The target is a DUF6625 family protein from Pseudomonadaceae: MFDSRSGSVTGNPSICFVIPYFGSWPFWMPLFLESCRRNPDIDWLLFTDCGTPPDLPHNVRIEHISYVDYCTLVSERLGIDFAPDNAYKLCDIKPALGYIHEDSLQGYDFWAFGDLDVAAAKTE

The starting binder is a nanobody, numbered sequentially along its chain, as is the target: EVQLVESGGGLVQAGGSLRLSCVASGIIDPRTSQAWYRQPPGNERDWVATINIDYPSYADSVKGRFTVSRDNAKNTLYLQMNSLEPEDTATYYCWDNYYRIWGQGTLVTVSS

In silico complex, binder last:
Amino acid sequence: MFDSRSGSVTGNPSICFVIPYFGSWPFWMPLFLESCRRNPDIDWLLFTDCGTPPDLPHNVRIEHISYVDYCTLVSERLGIDFAPDNAYKLCDIKPALGYIHEDSLQGYDFWAFGDLDVAAAKTE
Amino acid sequence: EVQLVESGGGLVQAGGSLRLSCVASGIIDPRTSQAWYRQPPGNERDWVATINIDYPSYADSVKGRFTVSRDNAKNTLYLQMNSLEPEDTATYYCWDNYYRIWGQGTLVTVSS
Repeated sequence: MFDSRSGSVTGNPSICFVIPYFGSWPFWMPLFLESCRRNPDIDWLLFTDCGTPPDLPHNVRIEHISYVDYCTLVSERLGIDFAPDNAYKLCDIKPALGYIHEDSLQGYDFWAFGDLDVAAAKTE
Repeated sequence: EVQLVESGGGLVQAGGSLRLSCVASGIIDPRTSQAWYRQPPGNERDWVATINIDYPSYADSVKGRFTVSRDNAKNTLYLQMNSLEPEDTATYYCWDNYYRIWGQGTLVTVSS
């Protein structure tokens, strides 16, 4: 039973956004990273071959993996033959990212699939 | 403070093998990656291989010849390099993605 007199809930839920992204960083990557920096209660986990951007926020983790090896990981975890010619097809696996990367997500209360196009807004 | 120390570099003939080690002085988070990079003389530092709990991954130029592994009980990252070519000549660095730190590097020279 929740104790309303304390007004305290054990911490904010921890959330990790998972983004596989390959090729080259978009020109607005610095804006994306700034929005991450302004939301320190959220973590981002990027799987990518684009390299590490400068001034990476503490709550953003870059995991370097080649596109071919990423497709191999997906195929092994899902038991399918996933080998599309381009990274745009990664949208097809977004609902499964939590399962694919469950070992990397240990310790978070929630995960979400994310996108470099969306700046995170802090909720007040 | 965590430090990374590479060892195992040296001079080797083309076609030979070397095994590099990178020992960490502190606790390593197995959920994050460790990686090998190399810097050929006069060039920028290039990615070689990455390992984390989910996968290893390799640059195209070394795939099939190099194997990355780690022993979490010993806090040690390894790079087994087989079928070495003169183009593999470089200083090899280990990288820990959790602490965002580099080792000091170990020189590998492959003679023809």

All structures and binding outcomes here are computed predictions, not laboratory measurements.

## Mutant 1

Q: Give me a call on S33L+D54M+Y55H in the binder: keep, cut, or indifferent?

A: Cut; predicted binding is far worse. In the parent sequence, S33 hydrogen-bonds to target E63, D54 forms a salt bridge with target R77, and Y55 rests against target F47 and I65. The edits remove a hydroxyl and a charge and shrink the ring. The mutant cannot be placed reliably on the target, so which loss matters most is unclear.

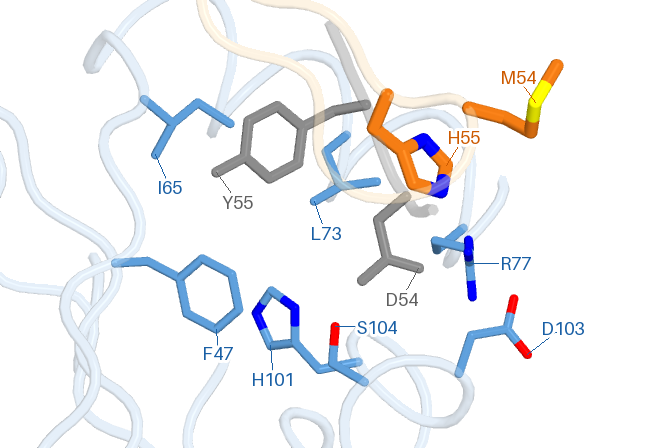
Y55H+D54M overlaid on the parent pose, with old side chains gray, new ones orange, and target residues including F47, I65 and R77 blue. Each close-up shows one of several predicted models, with close polar atoms joined by dashes; some don't hold up in repeat predictions, and the text doesn't count them.

## Mutant 2

Q: Would D54G+Y55A+S57Y outcompete the parent sequence for the target?

A: No, it is predicted to lose by a wide margin. Binder S57 normally hydrogen-bonds to target S66 and D69. Tyrosine may be too bulky there, while alanine at 55 gives up the ring that meets target F47. No dependable pose emerges to check either idea.

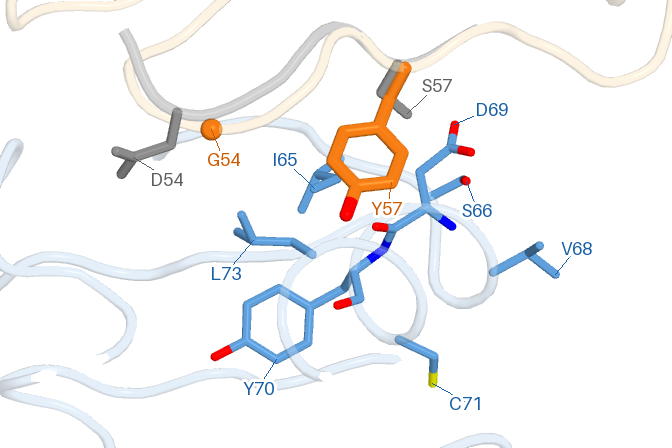
S57Y+D54G overlaid on the parent pose, near target I65, S66, D69 and L73.

## Mutant 3

Q: Would you expect R31H+T50H+N97E to loosen this binder's hold?

A: Yes, the modelled hold loosens drastically. In the parent sequence, R31 and N97 hydrogen-bond to the backbone of target Q106 and I62, respectively, while T50 grazes target H64. The mutant's placement is uncertain, but histidine may lack arginine's reach, and glutamate at 97 may be repelled by target E63.

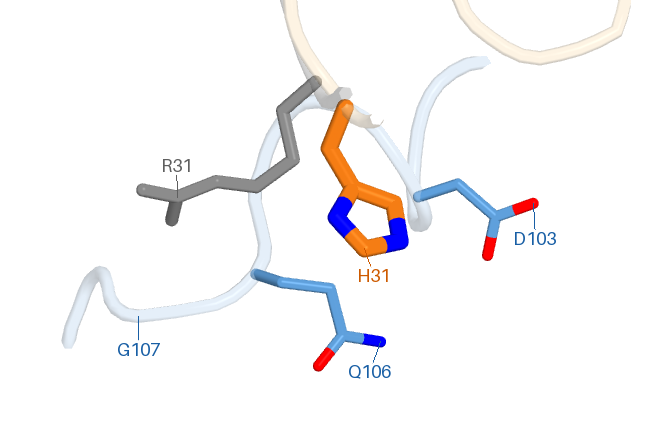
R31H overlaid on the parent pose, beside target D103, Q106 and G107.

## Mutant 4

Q: Does D54P+Y55P+S57I leave binding intact?

A: No, it severely impairs predicted binding, and no clear pose remains. Consecutive prolines restrict the backbone and could distort the binder's CDR2 loop. The edits also discard the ring at 55 and the hydroxyl at 57 that suits target S66 and D69.

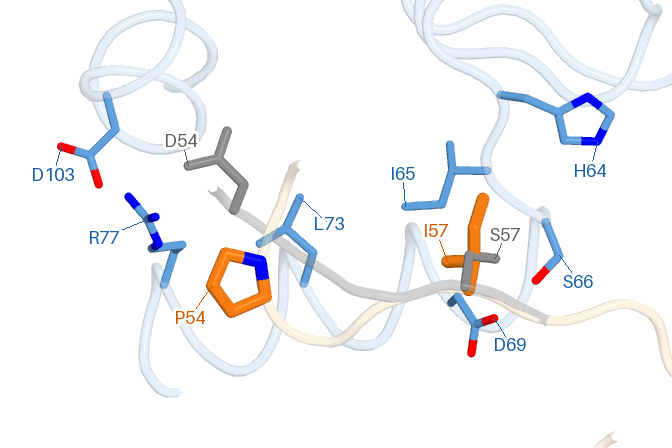
S57I+D54P overlaid on the parent pose, near target S66, D69, L73 and R77.

## Mutant 5

Q: Which direction does binding move with N52L+Y55T+R100K?

A: Steeply downward, in the prediction. Binder R100 hydrogen-bonds to the backbone of target L56, P57 and V60, whereas lysine only brushes target V60 and R61. The charge is unchanged, which suggests that arginine's broad, hydrogen-donating tip is what suits this site. Binder L52 gains contact with target F47 and E63, but T55 leaves target F47 and I65 for L73.

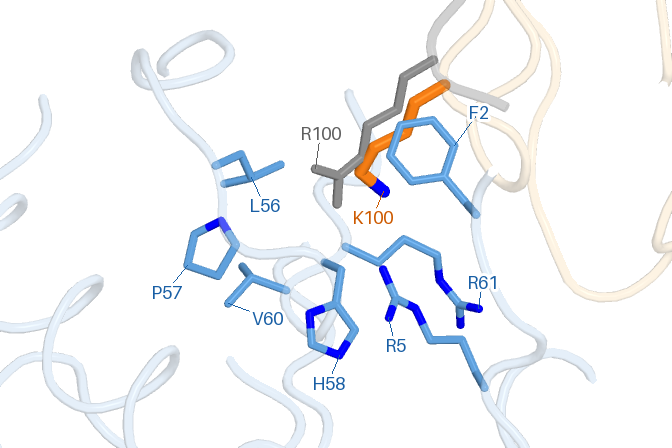
R100K beside target L56, P57, H58, V60 and R61.

## Mutant 6

Q: What's your call on R31K+T32F+P56I: keep, cut, or indifferent?

A: Keep; predicted binding improves, and this becomes the parent sequence. Binder position 31 trades its contacts with target Q106 for a hydrogen bond from its own backbone to target R61. F32 leans on that same arginine, as threonine did, and I56 remains at the fringe of target D69. A flat ring may cover arginine better than threonine can, but the contacts do not clearly explain the gain.

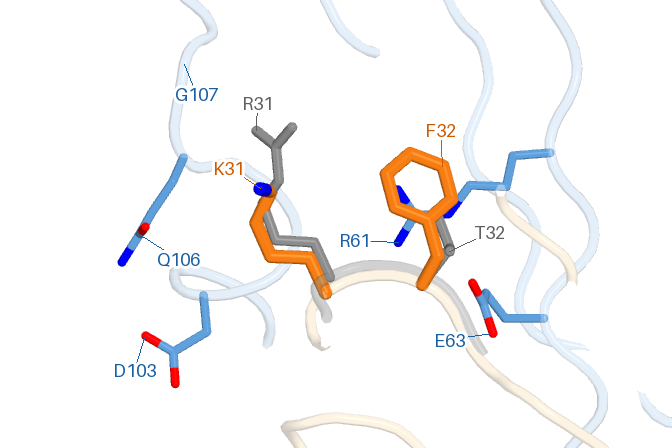
R31K+T32F with target R61, E63 and Q106.

## Mutant 7

Q: Would K31S+F32S+N52R beat the parent sequence to the target?

A: No, it is expected to lose. Both serines let go of target R61, and binder Y55 slips off target F47. New hydrogen bonds, from binder R52 to target S104 and binder Y37 to target H64, apparently do not compensate.

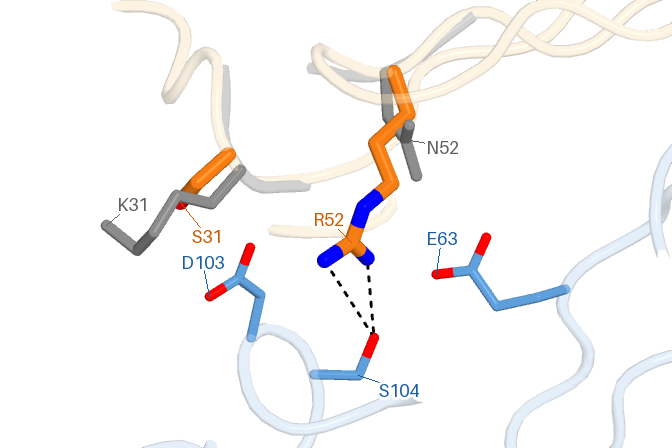
K31S+N52R near target E63, D103 and S104, with the parent overlaid on the mutant's pose.

## Mutant 8

Q: Should K31R+S57T+N97L loosen the binder's hold?

A: Yes, the computed hold is far weaker, with no trustworthy pose. Leucine cannot reproduce the side-chain hydrogen bonding of binder N97, which engages target I62 and E63. Threonine at 57 keeps a hydroxyl, but its extra methyl might crowd target I65 or D69. Arginine at 31 seems less suspect, since the starting binder accommodates it.

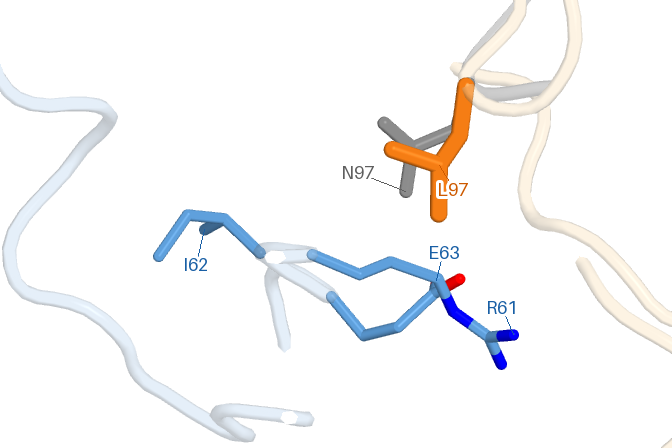
N97L overlaid on the parent pose, beside target R61, I62 and E63.

## Mutant 9

Q: Is binding left intact by F32H+I53L+Y55I?

A: No, predicted binding suffers. The binder shifts, and H32 loses touch with target R61. Position 53 moves from target D103 to R77, while 55 leaves target F47, H64 and I65 for D69, T72, L73 and E76. Isoleucine is hydrophobic, but it seems a poor substitute for a broad ring against the target's strands.

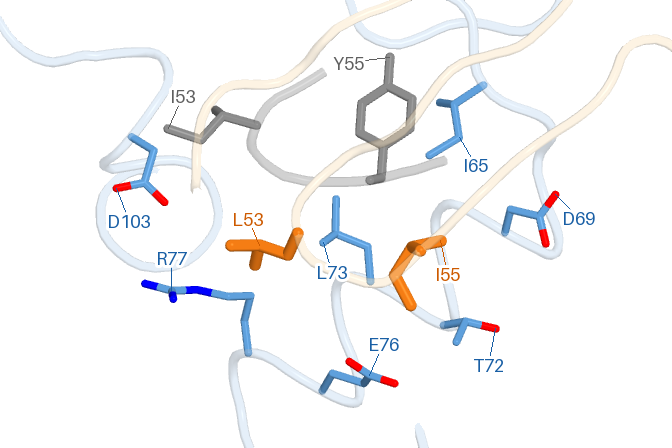
Y55I+I53L among target D69, T72, L73, E76 and R77.

## Mutant 10

Q: Which way does K31Q+F32I+Y58F move binding?

A: Downward, by the prediction. Binder I32 only skims target R61, Q31 loses the backbone bond to it, and F58 loses the backbone bond to target D69. That last bond never used tyrosine's hydroxyl, so a small repositioning is the likelier cause. Binder Y55 also parts from target F47.

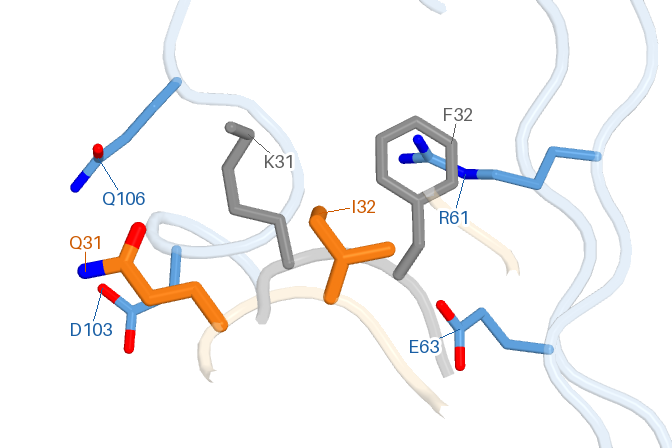
K31Q+F32I with target R61, E63, D103 and Q106.

## Mutant 11

Q: Keep, cut, or indifferent on K31F+S33R+Y55V?

A: Cut; computed binding worsens greatly, and the binder finds no convincing position. Arginine probably needs more room than binder S33 has beside target E63, despite the attractive charge. Valine at 55 is also unlikely to span target F47, H64 and I65 as tyrosine does.

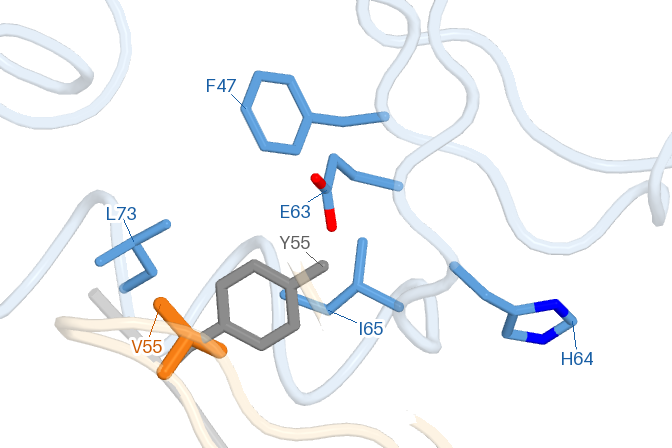
Y55V overlaid on the parent pose, near target F47, H64 and I65.

## Mutant 12

Q: Could F32M+S57D+R100L outcompete the parent sequence?

A: No, it is predicted to fall far behind. With the pose unresolved, chemistry offers only likely reasons. Leucine at 100 cannot donate arginine's hydrogen bonds to the backbone of target P57, H58 and V60. Aspartate at 57 would put negative charge beside target D69, and methionine at 32 removes the ring against target R61.

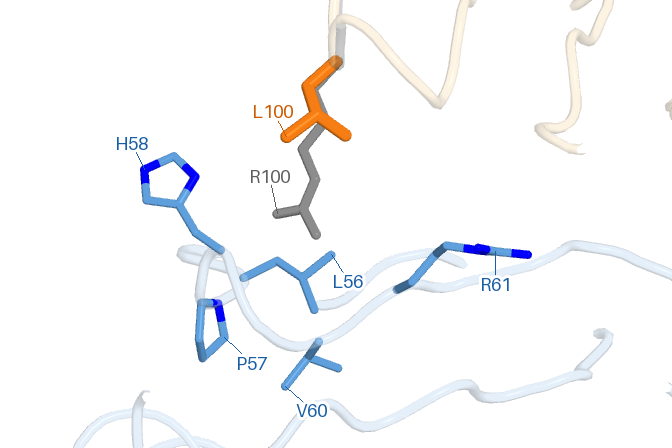
R100L overlaid on the parent pose, beside target L56, P57, H58 and V60.

## Mutant 13

Q: Would you expect N52G+D54S+Y55W to loosen the hold?

A: No, the predicted hold tightens, and this becomes the parent sequence. Binder W55 keeps contact with target F47 and I65 and extends to E63 and L73, though tyrosine's bond to the H64 backbone goes. S54 gives up a hydrogen bond to target S104 but removes a negative charge near target D103. G52 sacrifices only a glancing contact, and binder K31 switches from target R61 to S104 and Q106. Broader packing and less repulsion could both contribute.

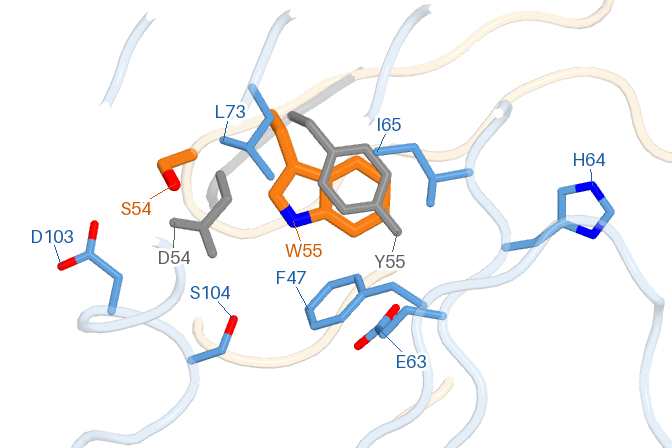
Y55W+D54S among target F47, E63, I65, L73 and D103.

## Mutant 14

Q: Does F32V+N97R+Y98D leave binding intact?

A: No, modelled binding is badly impaired. Binder R97 gains a salt bridge to target E63, but loses asparagine's bond to the target I62 backbone and brings positive charge close to target R61. The pose shifts, V32 releases target F2 and R61, and D98 loses tyrosine's contact with target M1. The salt bridge appears too little to cover those costs.

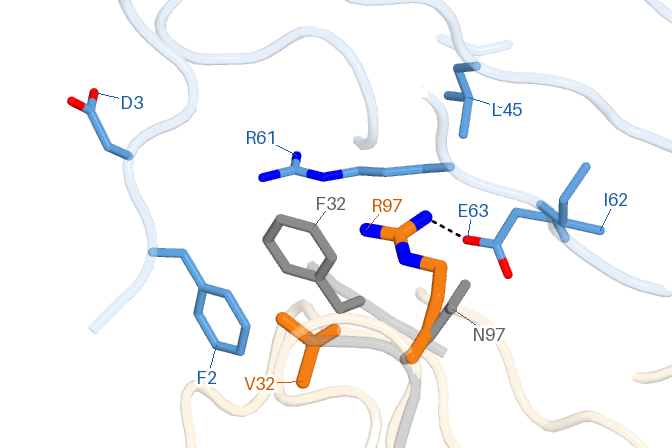
N97R+F32V near target F2, R61, I62 and E63.

## Mutant 15

Q: Where does binding go with F32W+S33P+Y58F?

A: Predicted binding goes down. Binder W32 still meets target R61 but no longer F2, so a larger ring does not bring wider contact here. P33 lies against target E63 without serine's hydrogen bond, and binder N97 loses its bond to E63 too. F58 retains the backbone bond to target D69, making the CDR1 edits likelier causes.

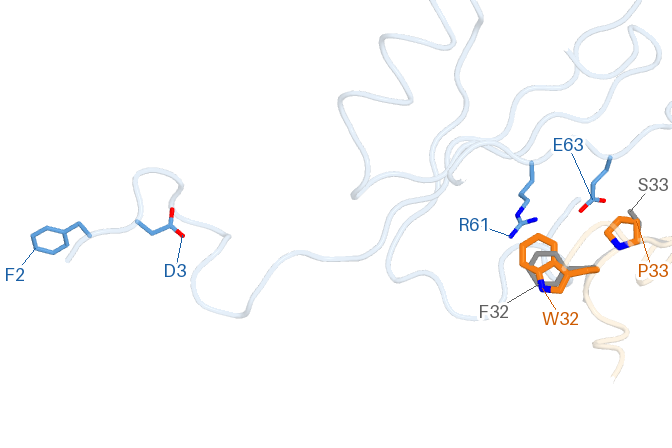
F32W+S33P beside target F2, R61 and E63.

## Mutant 16

Q: Give me a call on D29R+K31H+R100W: keep, cut, or indifferent?

A: Cut; expected binding drops sharply. Binder W100 still sits against target L56 and H58, but arginine's network of bonds to the target backbone disappears, suggesting that packing alone is insufficient. R29 adds possible repulsion from target R5, while H31 stays engaged with target Q106.

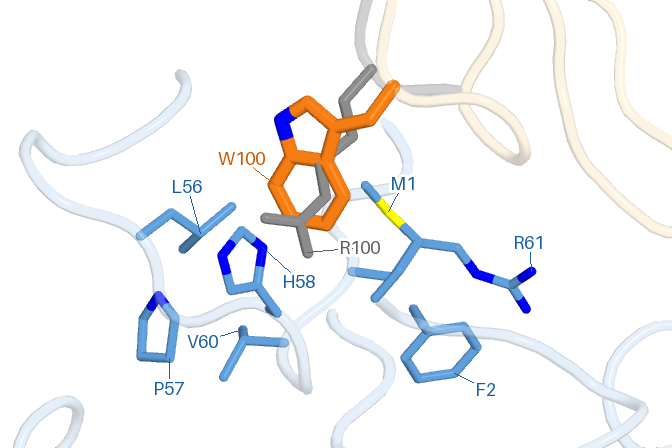
R100W beside target L56, P57, H58 and V60.

## Mutant 17

Q: Would K31R+F32Y+N97Y outcompete the parent sequence?

A: No, the prediction has it losing. Binder Y97 lies along target I62 and E63 and bonds to the H64 backbone, but forfeits asparagine's hydrogen bonds to target R61, I62 and E63. Y32 loses target F2, and R31 loses target S104. Added bulk apparently fails to replace well-placed polar contacts.

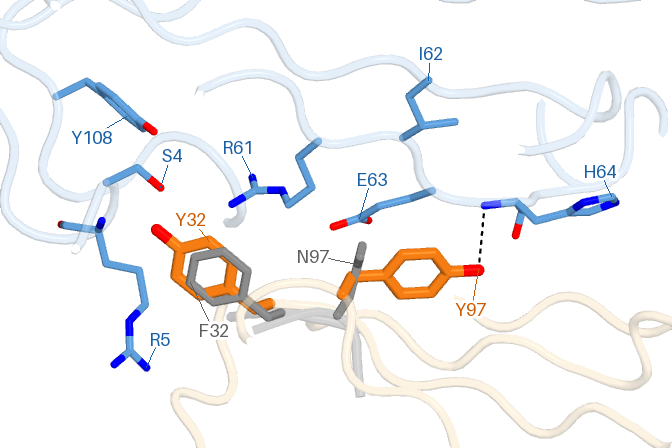
N97Y+F32Y near target R61, I62, E63 and H64.

## The resulting design

The best design combines R31K+T32F+P56I with N52G+D54S+Y55W. It is predicted to bind far better than the starting nanobody, with a confidently modelled interface.

Its sequence is: EVQLVESGGGLVQAGGSLRLSCVASGIIDPKFSQAWYRQPPGNERDWVATIGISWISYADSVKGRFTVSRDNAKNTLYLQMNSLEPEDTATYYCWDNYYRIWGQGTLVTVSS

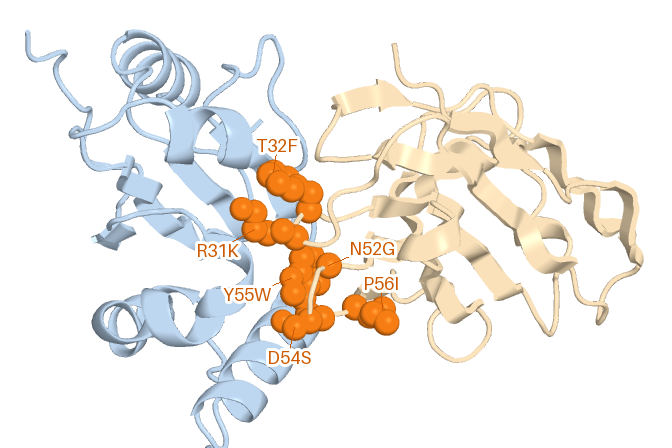
The whole final complex, with the target pale blue, the binder pale orange, and side chains that differ from the start as orange spheres.

## What this target wants

Every mutant bundles several edits, so preferences at single positions are inferences. For packing, the predictions favor a large aromatic at binder position 55, where tryptophan spans target F47, E63, I65 and L73, alongside a small neutral residue at 54, near target D103. They also favor phenylalanine at 32, against target F2 and R61, with lysine next door at 31.

For hydrogen bonding, they favor side chains the nanobody starts with. Binder R100 grips the backbone of target L56, P57, H58 and V60. Binder N97 follows the target strand from R61 to E63, S33 meets target E63, and S57 links target S66 and D69. That aspartate also engages binder K63 and the backbone of binder Y58.

The predictions argue against shrinking the ring at binder position 55, enlarging the compact polar residues at 33, 57 and 97, or replacing R100, even with lysine. They also discourage adding charges next to like charges on the target.